# Fitting a nanobody to a Helicobacter rhodanese domain-containing protein

A surface that mixes oily side chains with polar loops poses a double problem: a binder must cover the hydrophobic groups while replacing the hydrogen bonds that nearby polar groups would otherwise make with water. Here that surface belongs to a rhodanese domain-containing protein from Helicobacter, and the binder is a 116-residue nanobody.

Target sequence: MYIKHKSLATPIDLQNDKLDNCIIIDLRSRGYFLISHIPNALNLDSLSRISFIAQENPDKRIVLYCHSGASAADFGNKLVEMGYKNIFYLDENFFNLPKMGITIQYNT

Starting nanobody: QLQLVESGGGLVQAGGSLRLSCTASGSKSPGGWFRQGPGKEREFVAYIRDSDGAKYYADSVKGRFTISRDNAKNTLYLQMNSLKSEDTAVYYCAAPLEGGVGGFVWGKGTRVTVSS

The predicted pose of the binder on its target:
């Protein structure tokens, strides 16, 4: 697995991961989320709100994604530095996710 | 190959109006407007859904901006009224990728400068 954006959080290997038992966080702005997103993702870009979710769900994987992986890696660093151990991210361009086997919900 | 060409940008005083246009050179109609201000990330402005014409706006532009589409001309419009200095940005139109793969085709943008 090639890692484009390094992080203290764990990158998801999309070839070998079905994203089960996870909470998916879309860090992109609302307009991007409105138009298309991973099904059941939460649209949040607040570190404090995401940290609350991680705290309340220690048995689930918190999976961050954005446009390119850069913001997800950066938020991942911050959350791990705050002490959360269940932090993961998608190091992939959003528009490539279908090629990686990820279903995308479209509002067309 | 799909190409999007925006026009209608320029310099305008606060309180003024501009109308942006985006013409597609392929078979796909553009559906959305985004903008990027100085030192900021690209942000959503407005979207018109292809299937039913439903319109969506960022909170910062509601009541001031109107998105519309002329399918005969394959052209998307953004009417911008009551312009503020914070509306200064490069405005990009966007069309869905054919086949629905994750994103949009983007135009090169048109610059809007709102002077106080």
């Amino acid at each position: 697995m090639y890692i484009k954006h390094k992080s203290l959080a764990t990158p998801i290997d999309l070839q070998n991961d079905k994203l089960d038992n996870c909470i998916i966080i879309d860090l992109r702005s609302r307009g991007y989320f409105l138009i298309s997103h991973i099904p059941n993702a939460l649209n949040l870009d607040s570190l404090s709100r995401i940290s609350f979710i991680a705290q309340e769900n220690p048995d689930k994987r918190i999976v961050l994604y954005c446009h390119s992986g850069a913001s997800a890696a950066d938020f991942g660093n911050k959350l791990v530095e705050m002490g959360y151990k269940n932090i993961f991210y998608l190091d992939e361009n959003f528009f490539n996710l279908p090629k990686m086997g990820i279903t995308i919900q479209y509002n067309t | 190959q799909l190409q999007l060409v925006e026009s209608g940008g320029g310099l305008v005083q606060a309180g003024g109006s501009l109308r942006l246009s985006c013409t597609a050179s392929g078979s796909k109609s553009p559906g959305g407007w985004f903008r990027q201000g100085p030192g900021k990330e690209r942000e959503f402005v407005a979207y018109i859904r292809d299937s039913d014409g439903a319109k969506y706006y960022a909170d910062s532009v509601k009541g001031r901006f109107t998105i519309s589409r002329d399918n005969a001309k394959n052209t998307l419009y953004l009417q911008m009224n009551s312009l503020k200095s914070e509306d200064t940005a490069v405005y990009y139109c966007a069309a869905p990728l054919e086949g629905g793969v994750g994103g949009f085709v983007w135009g090169k943008g048109t610059r809007v400068t709102v002077s106080s």

The site includes target Tyr32, Leu34, Ile35, Phe94 and Phe95 in helices, and target Ser36, Ile104, Tyr106, Asn107 and Thr108 in loops. All structures and binding effects described here are predicted, not measured.

Numbering runs sequentially along each chain rather than following an antibody scheme, and residues belong to the nanobody unless marked as the target's. CDR1, CDR2 and CDR3 are its variable loops. Each mutant is built on and compared with the reference, the best design so far. The first reference is the starting nanobody, which has no reliable placement on the target.

1. Judged against the reference, asparagine in place of both Gly31 and Gly100, with serine in place of Gly103, confers diminished predicted binding. These mutations add polar side chains to flexible points in CDR1 and CDR3. Neither design docks convincingly, so contacts cannot explain the loss, and the starting nanobody remains the reference.

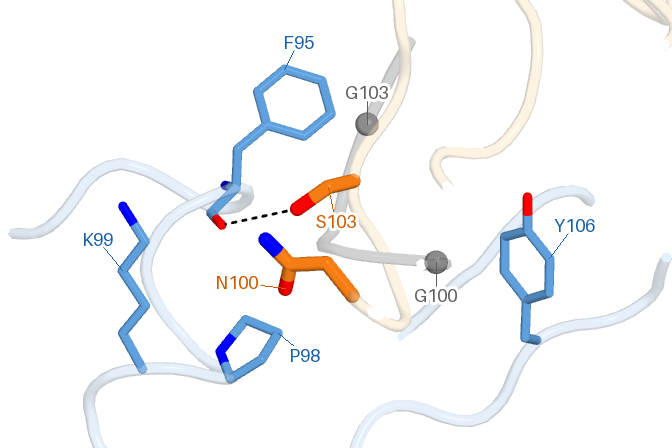
Serine in place of Gly103 and asparagine in place of Gly100 near target Phe95 and Tyr106, with old side chains gray, new ones orange and target residues blue. Only one of the repeated predictions is pictured each time, with dashes for its possible hydrogen bonds; the description keeps to bonds found in a majority of the models.

2. Binding after putting leucine in place of Asp50, proline in place of Val101 and isoleucine in place of Phe104 is predicted to be stronger. A credible complex emerges, with Ile104 of CDR3 against target Tyr32 and Ile35, a natural hydrophobic match. Leu50 in CDR2 grazes target Thr108, and Pro101 grazes target Phe95. The credit cannot be divided, and all three mutations carry forward.

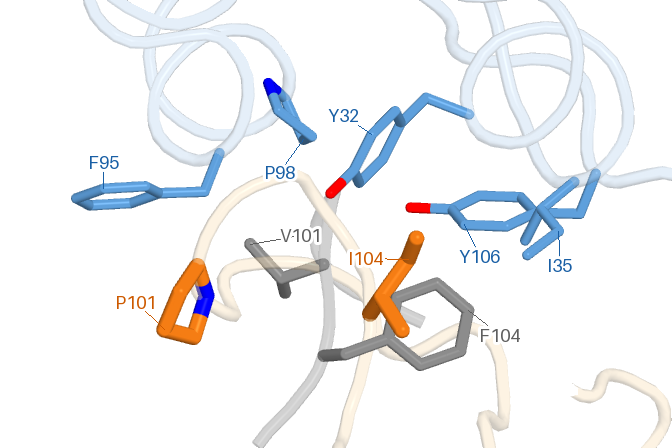
Isoleucine in place of Phe104 and proline in place of Val101, with target Tyr32, Ile35 and Phe95.

3. With asparagine in place of Leu97 and proline in place of Glu98, the modelled complex seems more tightly bound. In CDR3, position 97 still skims target Tyr106 and position 98 still rests on it, while Pro96 gains packing against target Thr108. Proline restricts the backbone and may favor a useful loop shape. Both mutations are kept.

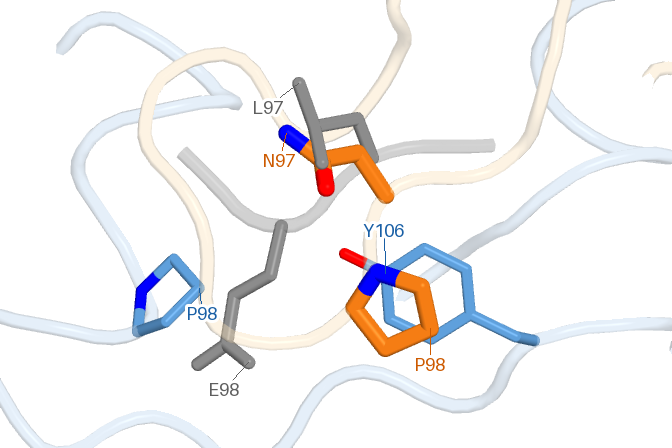
Proline in place of Glu98 and asparagine in place of Leu97, with target Pro98 and Tyr106.

4. Compared with the reference, alanine in place of Pro96 confers diminished predicted binding. The proline ring lies against target Ile35 and Thr108, whereas the smaller alanine only brushes these and target Tyr106. Tyr47 also loses its packing on target Asn107, and Arg49 loses its hold on target Asn107 and Thr108, suggesting that the disturbance spreads. Pro96 stays.

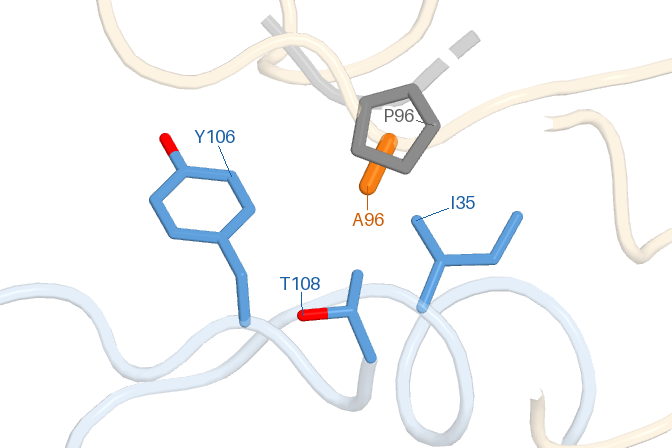
Alanine in place of Pro96, with target Ile35, Tyr106 and Thr108.

5. Binding after introducing asparagine in place of both Gly31 and Gly100, and arginine in place of Gly99, is predicted to be much weaker. Of these glycines, only Gly99 reaches the target, lightly touching its Tyr106. The mutant has no dependable docking arrangement and is discarded. Altered loop shape is a possible cause, but the contacts do not settle it.

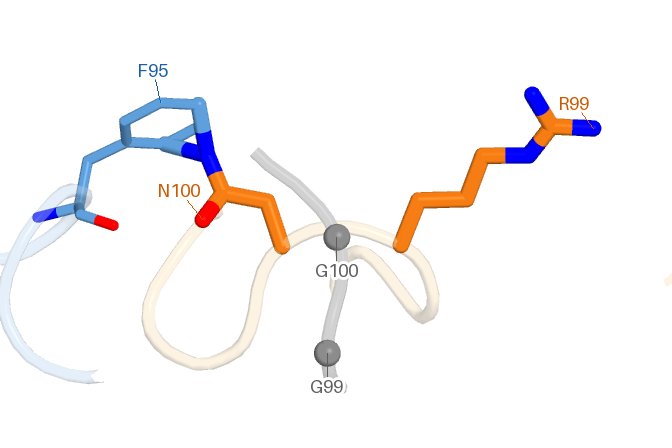
Asparagine in place of Gly100 and arginine in place of Gly99, with target Phe95.

6. With serine in place of Gly103, the computed complex seems more tightly bound. The glycine only grazes target Phe95 and Tyr106, whereas serine settles against target Phe94, so a side chain here probably fills useful space. The same mutation was part of unsuccessful mutant 1, but here it is tested alone and joins the reference.

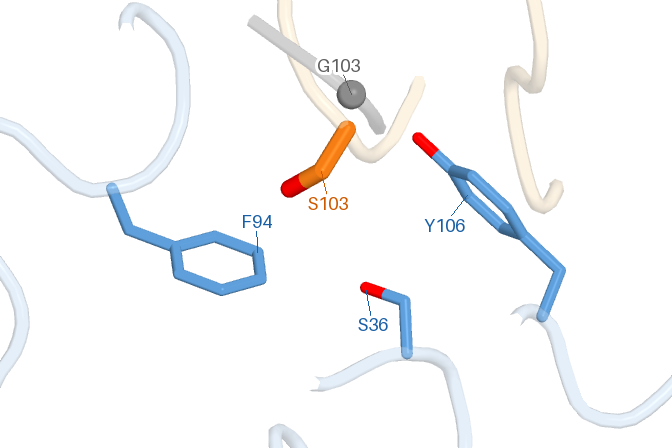
Serine in place of Gly103, with target Ser36, Phe94 and Tyr106.

7. Judged against the reference, threonine in place of Lys55, alanine in place of Pro96, arginine in place of Gly99 and asparagine in place of Gly100 confer improved predicted binding. Asn100 hydrogen-bonds to the backbone of target Phe95, where glycine made no lasting contact. Ala96 keeps only the packing on target Tyr106, and positions 55 and 99 stay off the interface. Tyr47 now bonds to the target Leu34 backbone, and both Tyr47 and the Leu50 backbone bond to target Asn107. In exchange, Tyr47 releases the target Asn107 backbone and Arg49 loosens its grip. All four mutations are kept, although three featured in earlier losses, so context appears to matter.

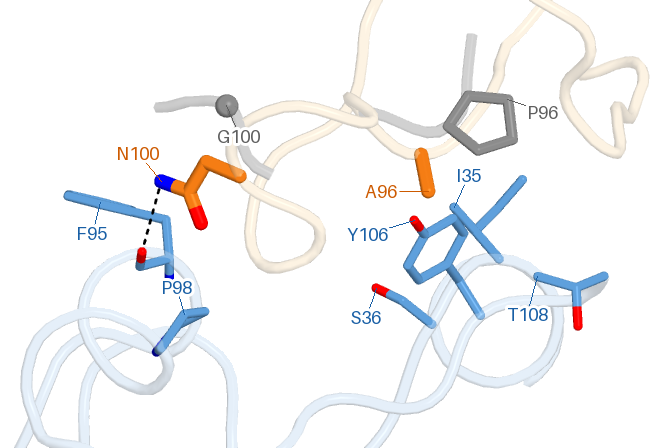
Alanine in place of Pro96 and asparagine in place of Gly100, with target Ile35, Phe95 and Tyr106.

8. Binding after putting threonine in place of Gly31 and arginine in place of Asn100 is predicted to be far weaker. Position 31 still makes no steady contact. Arg100 leans on target Phe95 without the backbone hydrogen bond and brings positive charge near target Lys99, which probably repels it. Bonding around target Asn107 rearranges, and Pro101 loses its backbone bond to target Ser36. Neither mutation is kept.

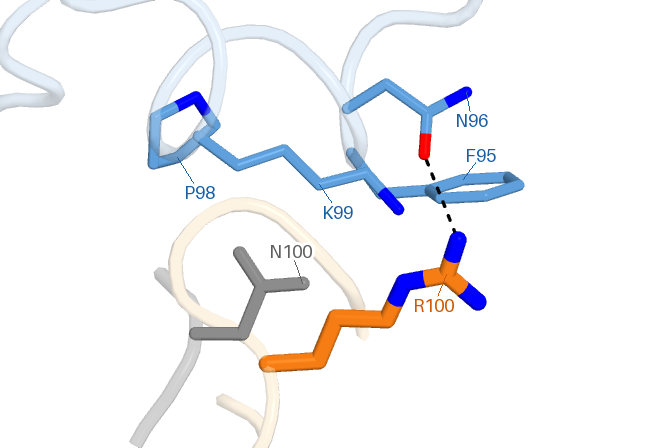
Arginine in place of Asn100, with target Phe95 and Lys99.

9. With glutamine in place of Arg49 and leucine in place of Ser103, the modelled complex seems more tightly bound. Position 49 in CDR2 just reaches target Asn107 either way. Ser103 by now only brushes target Phe95, whereas leucine packs against it. Covering that aromatic residue is a plausible source of the gain, though neither mutation is tested alone. Both carry forward.

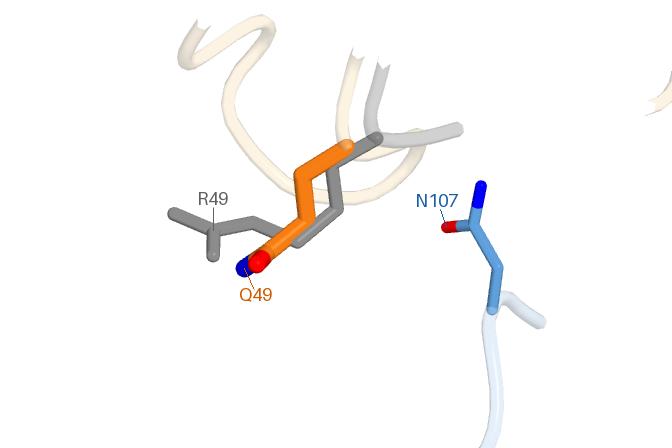
Glutamine in place of Arg49, with target Asn107.

10. Relative to the reference, tryptophan in place of both Tyr56 and Pro101, with tyrosine in place of Asn100, confers greatly diminished predicted binding. In the reference, Tyr56 covers target Arg30 and Leu34, Pro101 fits against target Ile104 and Tyr106, and Asn100 bonds to target Phe95. The mutant cannot be placed reliably, perhaps because the larger rings crowd these positions, and it is dropped.

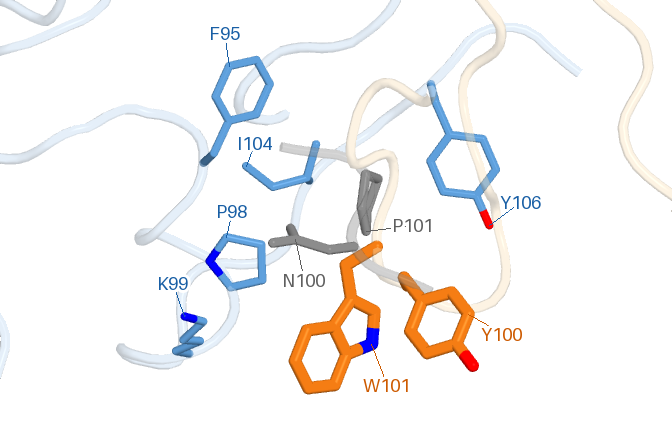
Tryptophan in place of Pro101 and tyrosine in place of Asn100, with target Phe95, Ile104 and Tyr106.

11. Binding after introducing isoleucine in place of both Lys28 and Ala54 is predicted to be about the same. Lys28 in CDR1 lies against target Thr108 and hydrogen-bonds to its backbone, while isoleucine does neither. Position 54 stays clear of the target. The lysine's contacts seem to contribute little, and the reference stands.

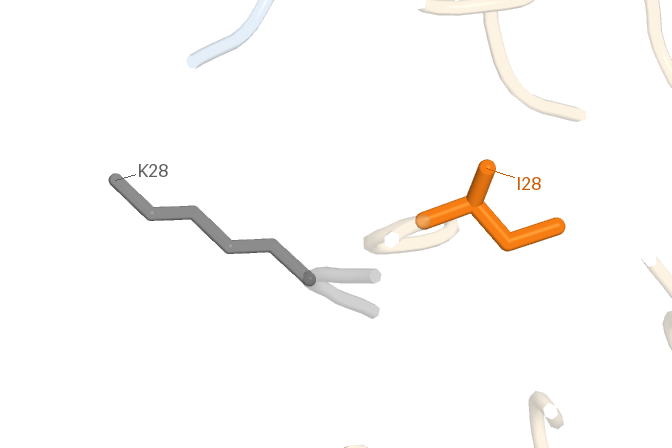
Isoleucine in place of Lys28, with the old binder laid onto the new pose and no target residue near enough to draw.

12. With isoleucine in place of Ala95 and methionine in place of Gly102, the computed complex seems much more loosely bound. Ala95 skims target Ile35, while Gly102 sits just within reach of target Phe94, Phe95, Pro98 and Ile104. Such light contacts might suggest room to grow, yet the mutant finds no convincing fit, so space may already be tight. It is set aside.

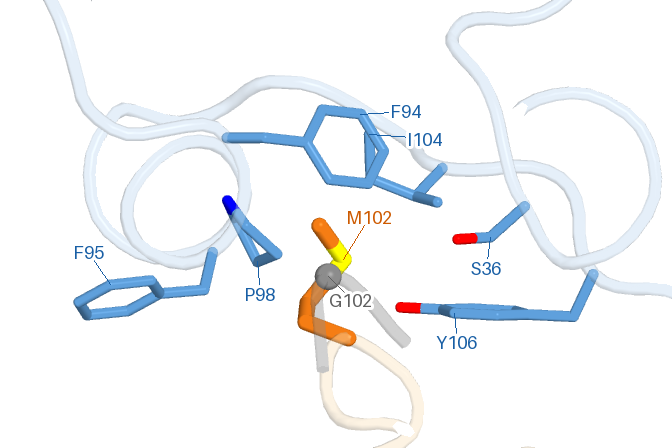
Methionine in place of Gly102, with target Phe94, Phe95, Pro98 and Ile104.

13. Judged against the reference, proline in place of Ala96 and glycine in place of Asn100 confer sharply diminished predicted binding. Both restore starting residues. Proline now only grazes target Ile35 and Tyr106, and position 100 trades its bond to target Phe95 for a backbone bond to target Tyr106. Tyr47 also loses its packing on target Asn107. Since proline was preferred in mutant 4, losing asparagine seems the likelier cause. The reference is unchanged.

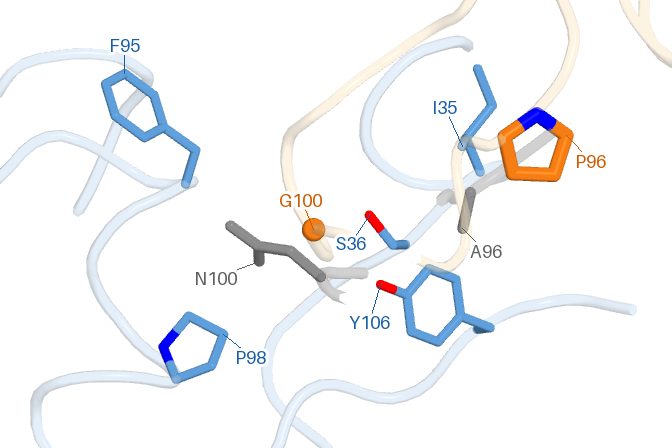
Proline in place of Ala96 and glycine in place of Asn100, with target Ile35, Phe95 and Tyr106.

14. Binding after putting histidine in place of Tyr47, phenylalanine in place of Ser51, serine in place of Pro101 and aspartate in place of Gly102 is predicted to be much weaker. Ser51 is peripheral, but Tyr47 combines hydrogen bonding with packing across target Leu34, Ile35 and Asn107. The shorter histidine may not span them, serine offers less surface than proline, and aspartate would put charge among hydrophobic groups. No reliable complex is available to test these ideas, and none of the mutations is kept.

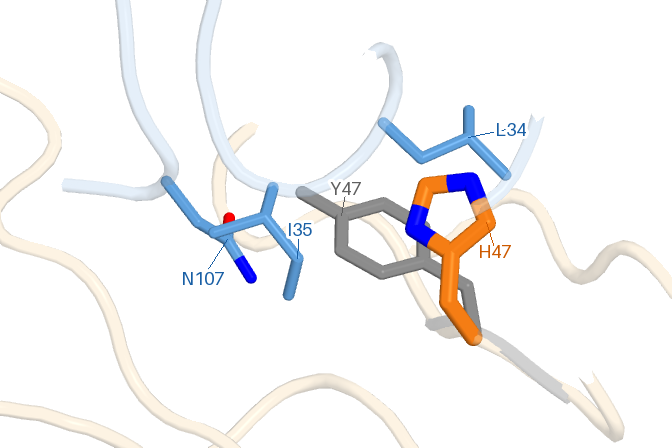
Histidine in place of Tyr47, laid onto the earlier design's pose, with target Leu34, Ile35 and Asn107.

15. With isoleucine in place of Pro98, leucine in place of Asn100 and valine in place of both Pro101 and Gly102, the modelled complex seems far more loosely bound. Its arrangement becomes uncertain. Leucine cannot reproduce the asparagine's hydrogen bond to target Phe95, and removing the prolines beside target Tyr106 may unsettle the loop. This oilier CDR3 is rejected.

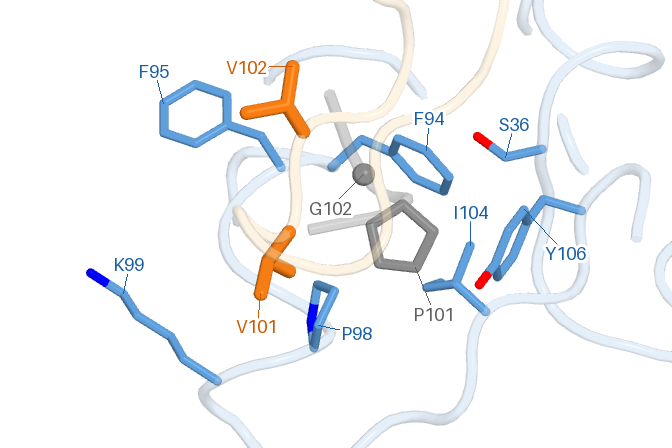
Valine in place of both Pro101 and Gly102, laid onto the earlier design's pose, with target Phe94, Phe95 and Tyr106.

16. Compared with the reference, threonine in place of Lys28 confers essentially no change in predicted binding. Contact with target Thr108 again disappears without evident cost, perhaps because water serves that end of the target chain about equally well. Lys28 stays.

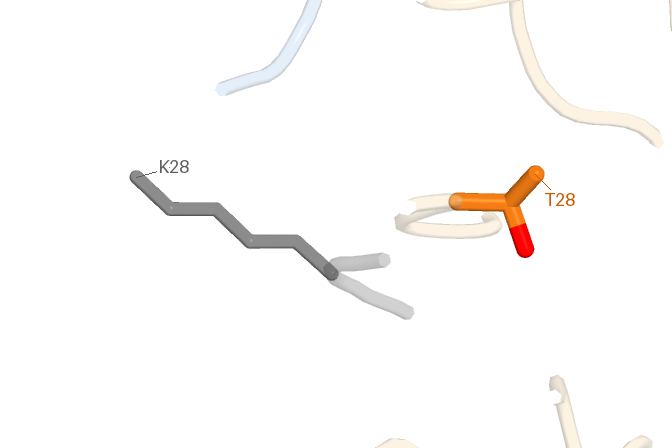
Threonine in place of Lys28, with the old binder laid onto the new pose and no target residue close enough to show.

17. Binding after introducing isoleucine in place of Ala94, lysine in place of Asn100 and glutamine in place of Gly102 is predicted to be far weaker. The mutant has no trustworthy placement and is dropped. Larger residues may crowd target Ile35 beside position 94 and target Phe94 beside position 102, while lysine, like arginine earlier, could be repelled by target Lys99.

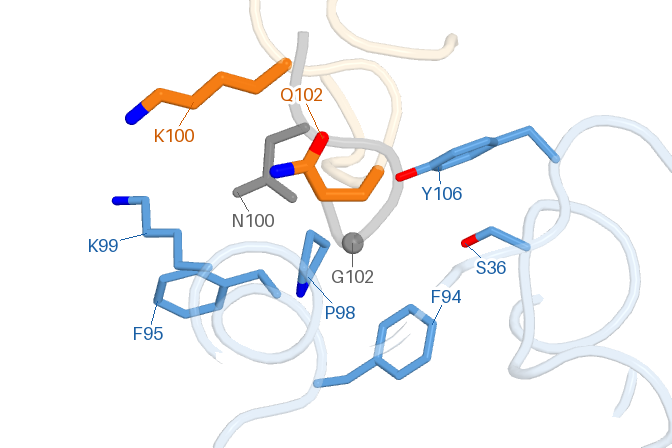
Glutamine in place of Gly102 and lysine in place of Asn100, with target Phe94, Phe95 and Lys99.

18. With aspartate in place of Leu50, glycine in place of both Asn100 and Leu103, and alanine in place of Gly102, the computed complex seems much more loosely bound. The mutations remove the leucine lying against target Asn107 and Thr108, along with the side chains holding target Phe95. Docking becomes unreliable, and with so much removed, the extra methyl at 102 cannot be singled out. The reference stands.

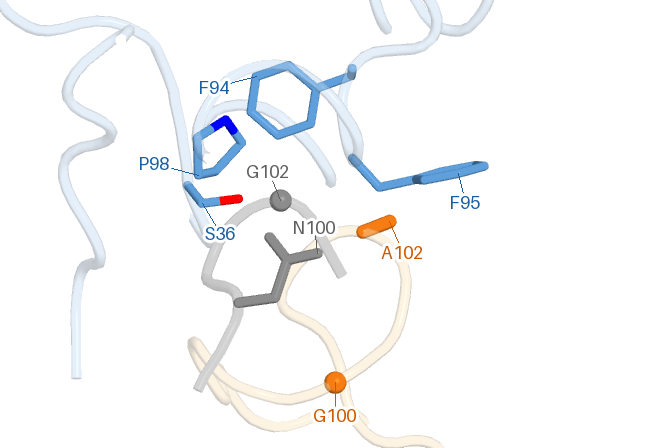
Alanine in place of Gly102 and glycine in place of Asn100, with target Phe94, Phe95 and Pro98.

19. Judged against the reference, tryptophan in place of Pro98 and tyrosine in place of Ile104 confer greatly diminished predicted binding. Position 98 still grazes target Tyr106, while Tyr104 preserves the packing on target Tyr32 and Ile35 and adds a hydrogen bond to target Arg28. Lys28 loses its packing on target Thr108, which seemed dispensable before. The contacts therefore do not explain the loss, and neither mutation is kept.

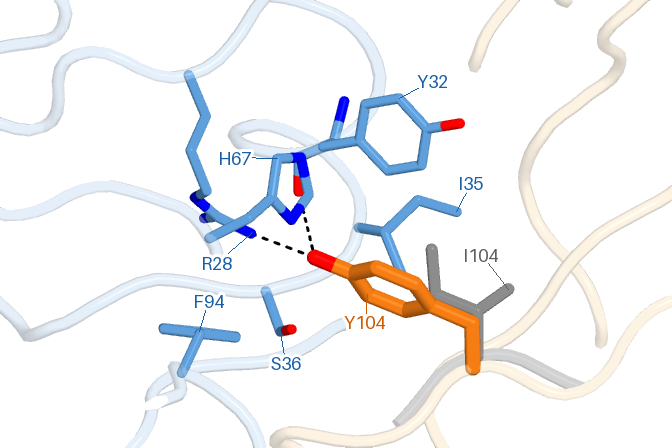
Tyrosine in place of Ile104, with target Arg28, Tyr32 and Ile35.

The best design overall is mutant 9, which accumulates the mutations of mutants 2, 3, 6, 7 and 9. It has a confidently modelled interface and is predicted to bind far better than the starting nanobody.

Final nanobody: QLQLVESGGGLVQAGGSLRLSCTASGSKSPGGWFRQGPGKEREFVAYIQLSDGATYYADSVKGRFTISRDNAKNTLYLQMNSLKSEDTAVYYCAAANPRNPGLIVWGKGTRVTVSS

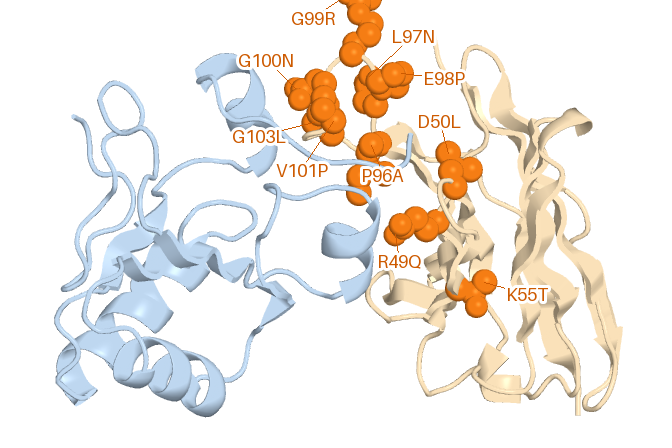
The whole final complex, with the target pale blue, the binder pale orange and side chains that differ from the start as orange spheres.

For this target, the predictions favor hydrophobic cover over the helices. Phe34, Phe44, Tyr56, Ile104 and Trp106 share the stretch from target Arg30 to Ile35, while Leu103 meets target Phe95. Compact Ala96 and Pro101 rest against target Tyr106.

They also favor well-placed hydrogen bonds. Tyrosine at 47 supplies both a ring for packing and bonds to target Leu34 and Asn107. The backbones of Ile48 and Leu50 also hold target Asn107, and that of Pro101 holds target Ser36. In this loop setting, position 100 prefers a small neutral amide that reaches the target Phe95 backbone. Lys28, despite its contacts, appears replaceable.

The predictions argue against positive charge near target Lys99, large rings at 98, 100, 101 and 104, bulk at 94 and 95, and replacing Gly31 or Gly102. Each warning rests on combined mutations, so the blame at any one position is uncertain. Taken together, they favor a CDR3 that keeps its glycine and prolines and presents moderately sized aliphatic side chains at 103 and 104.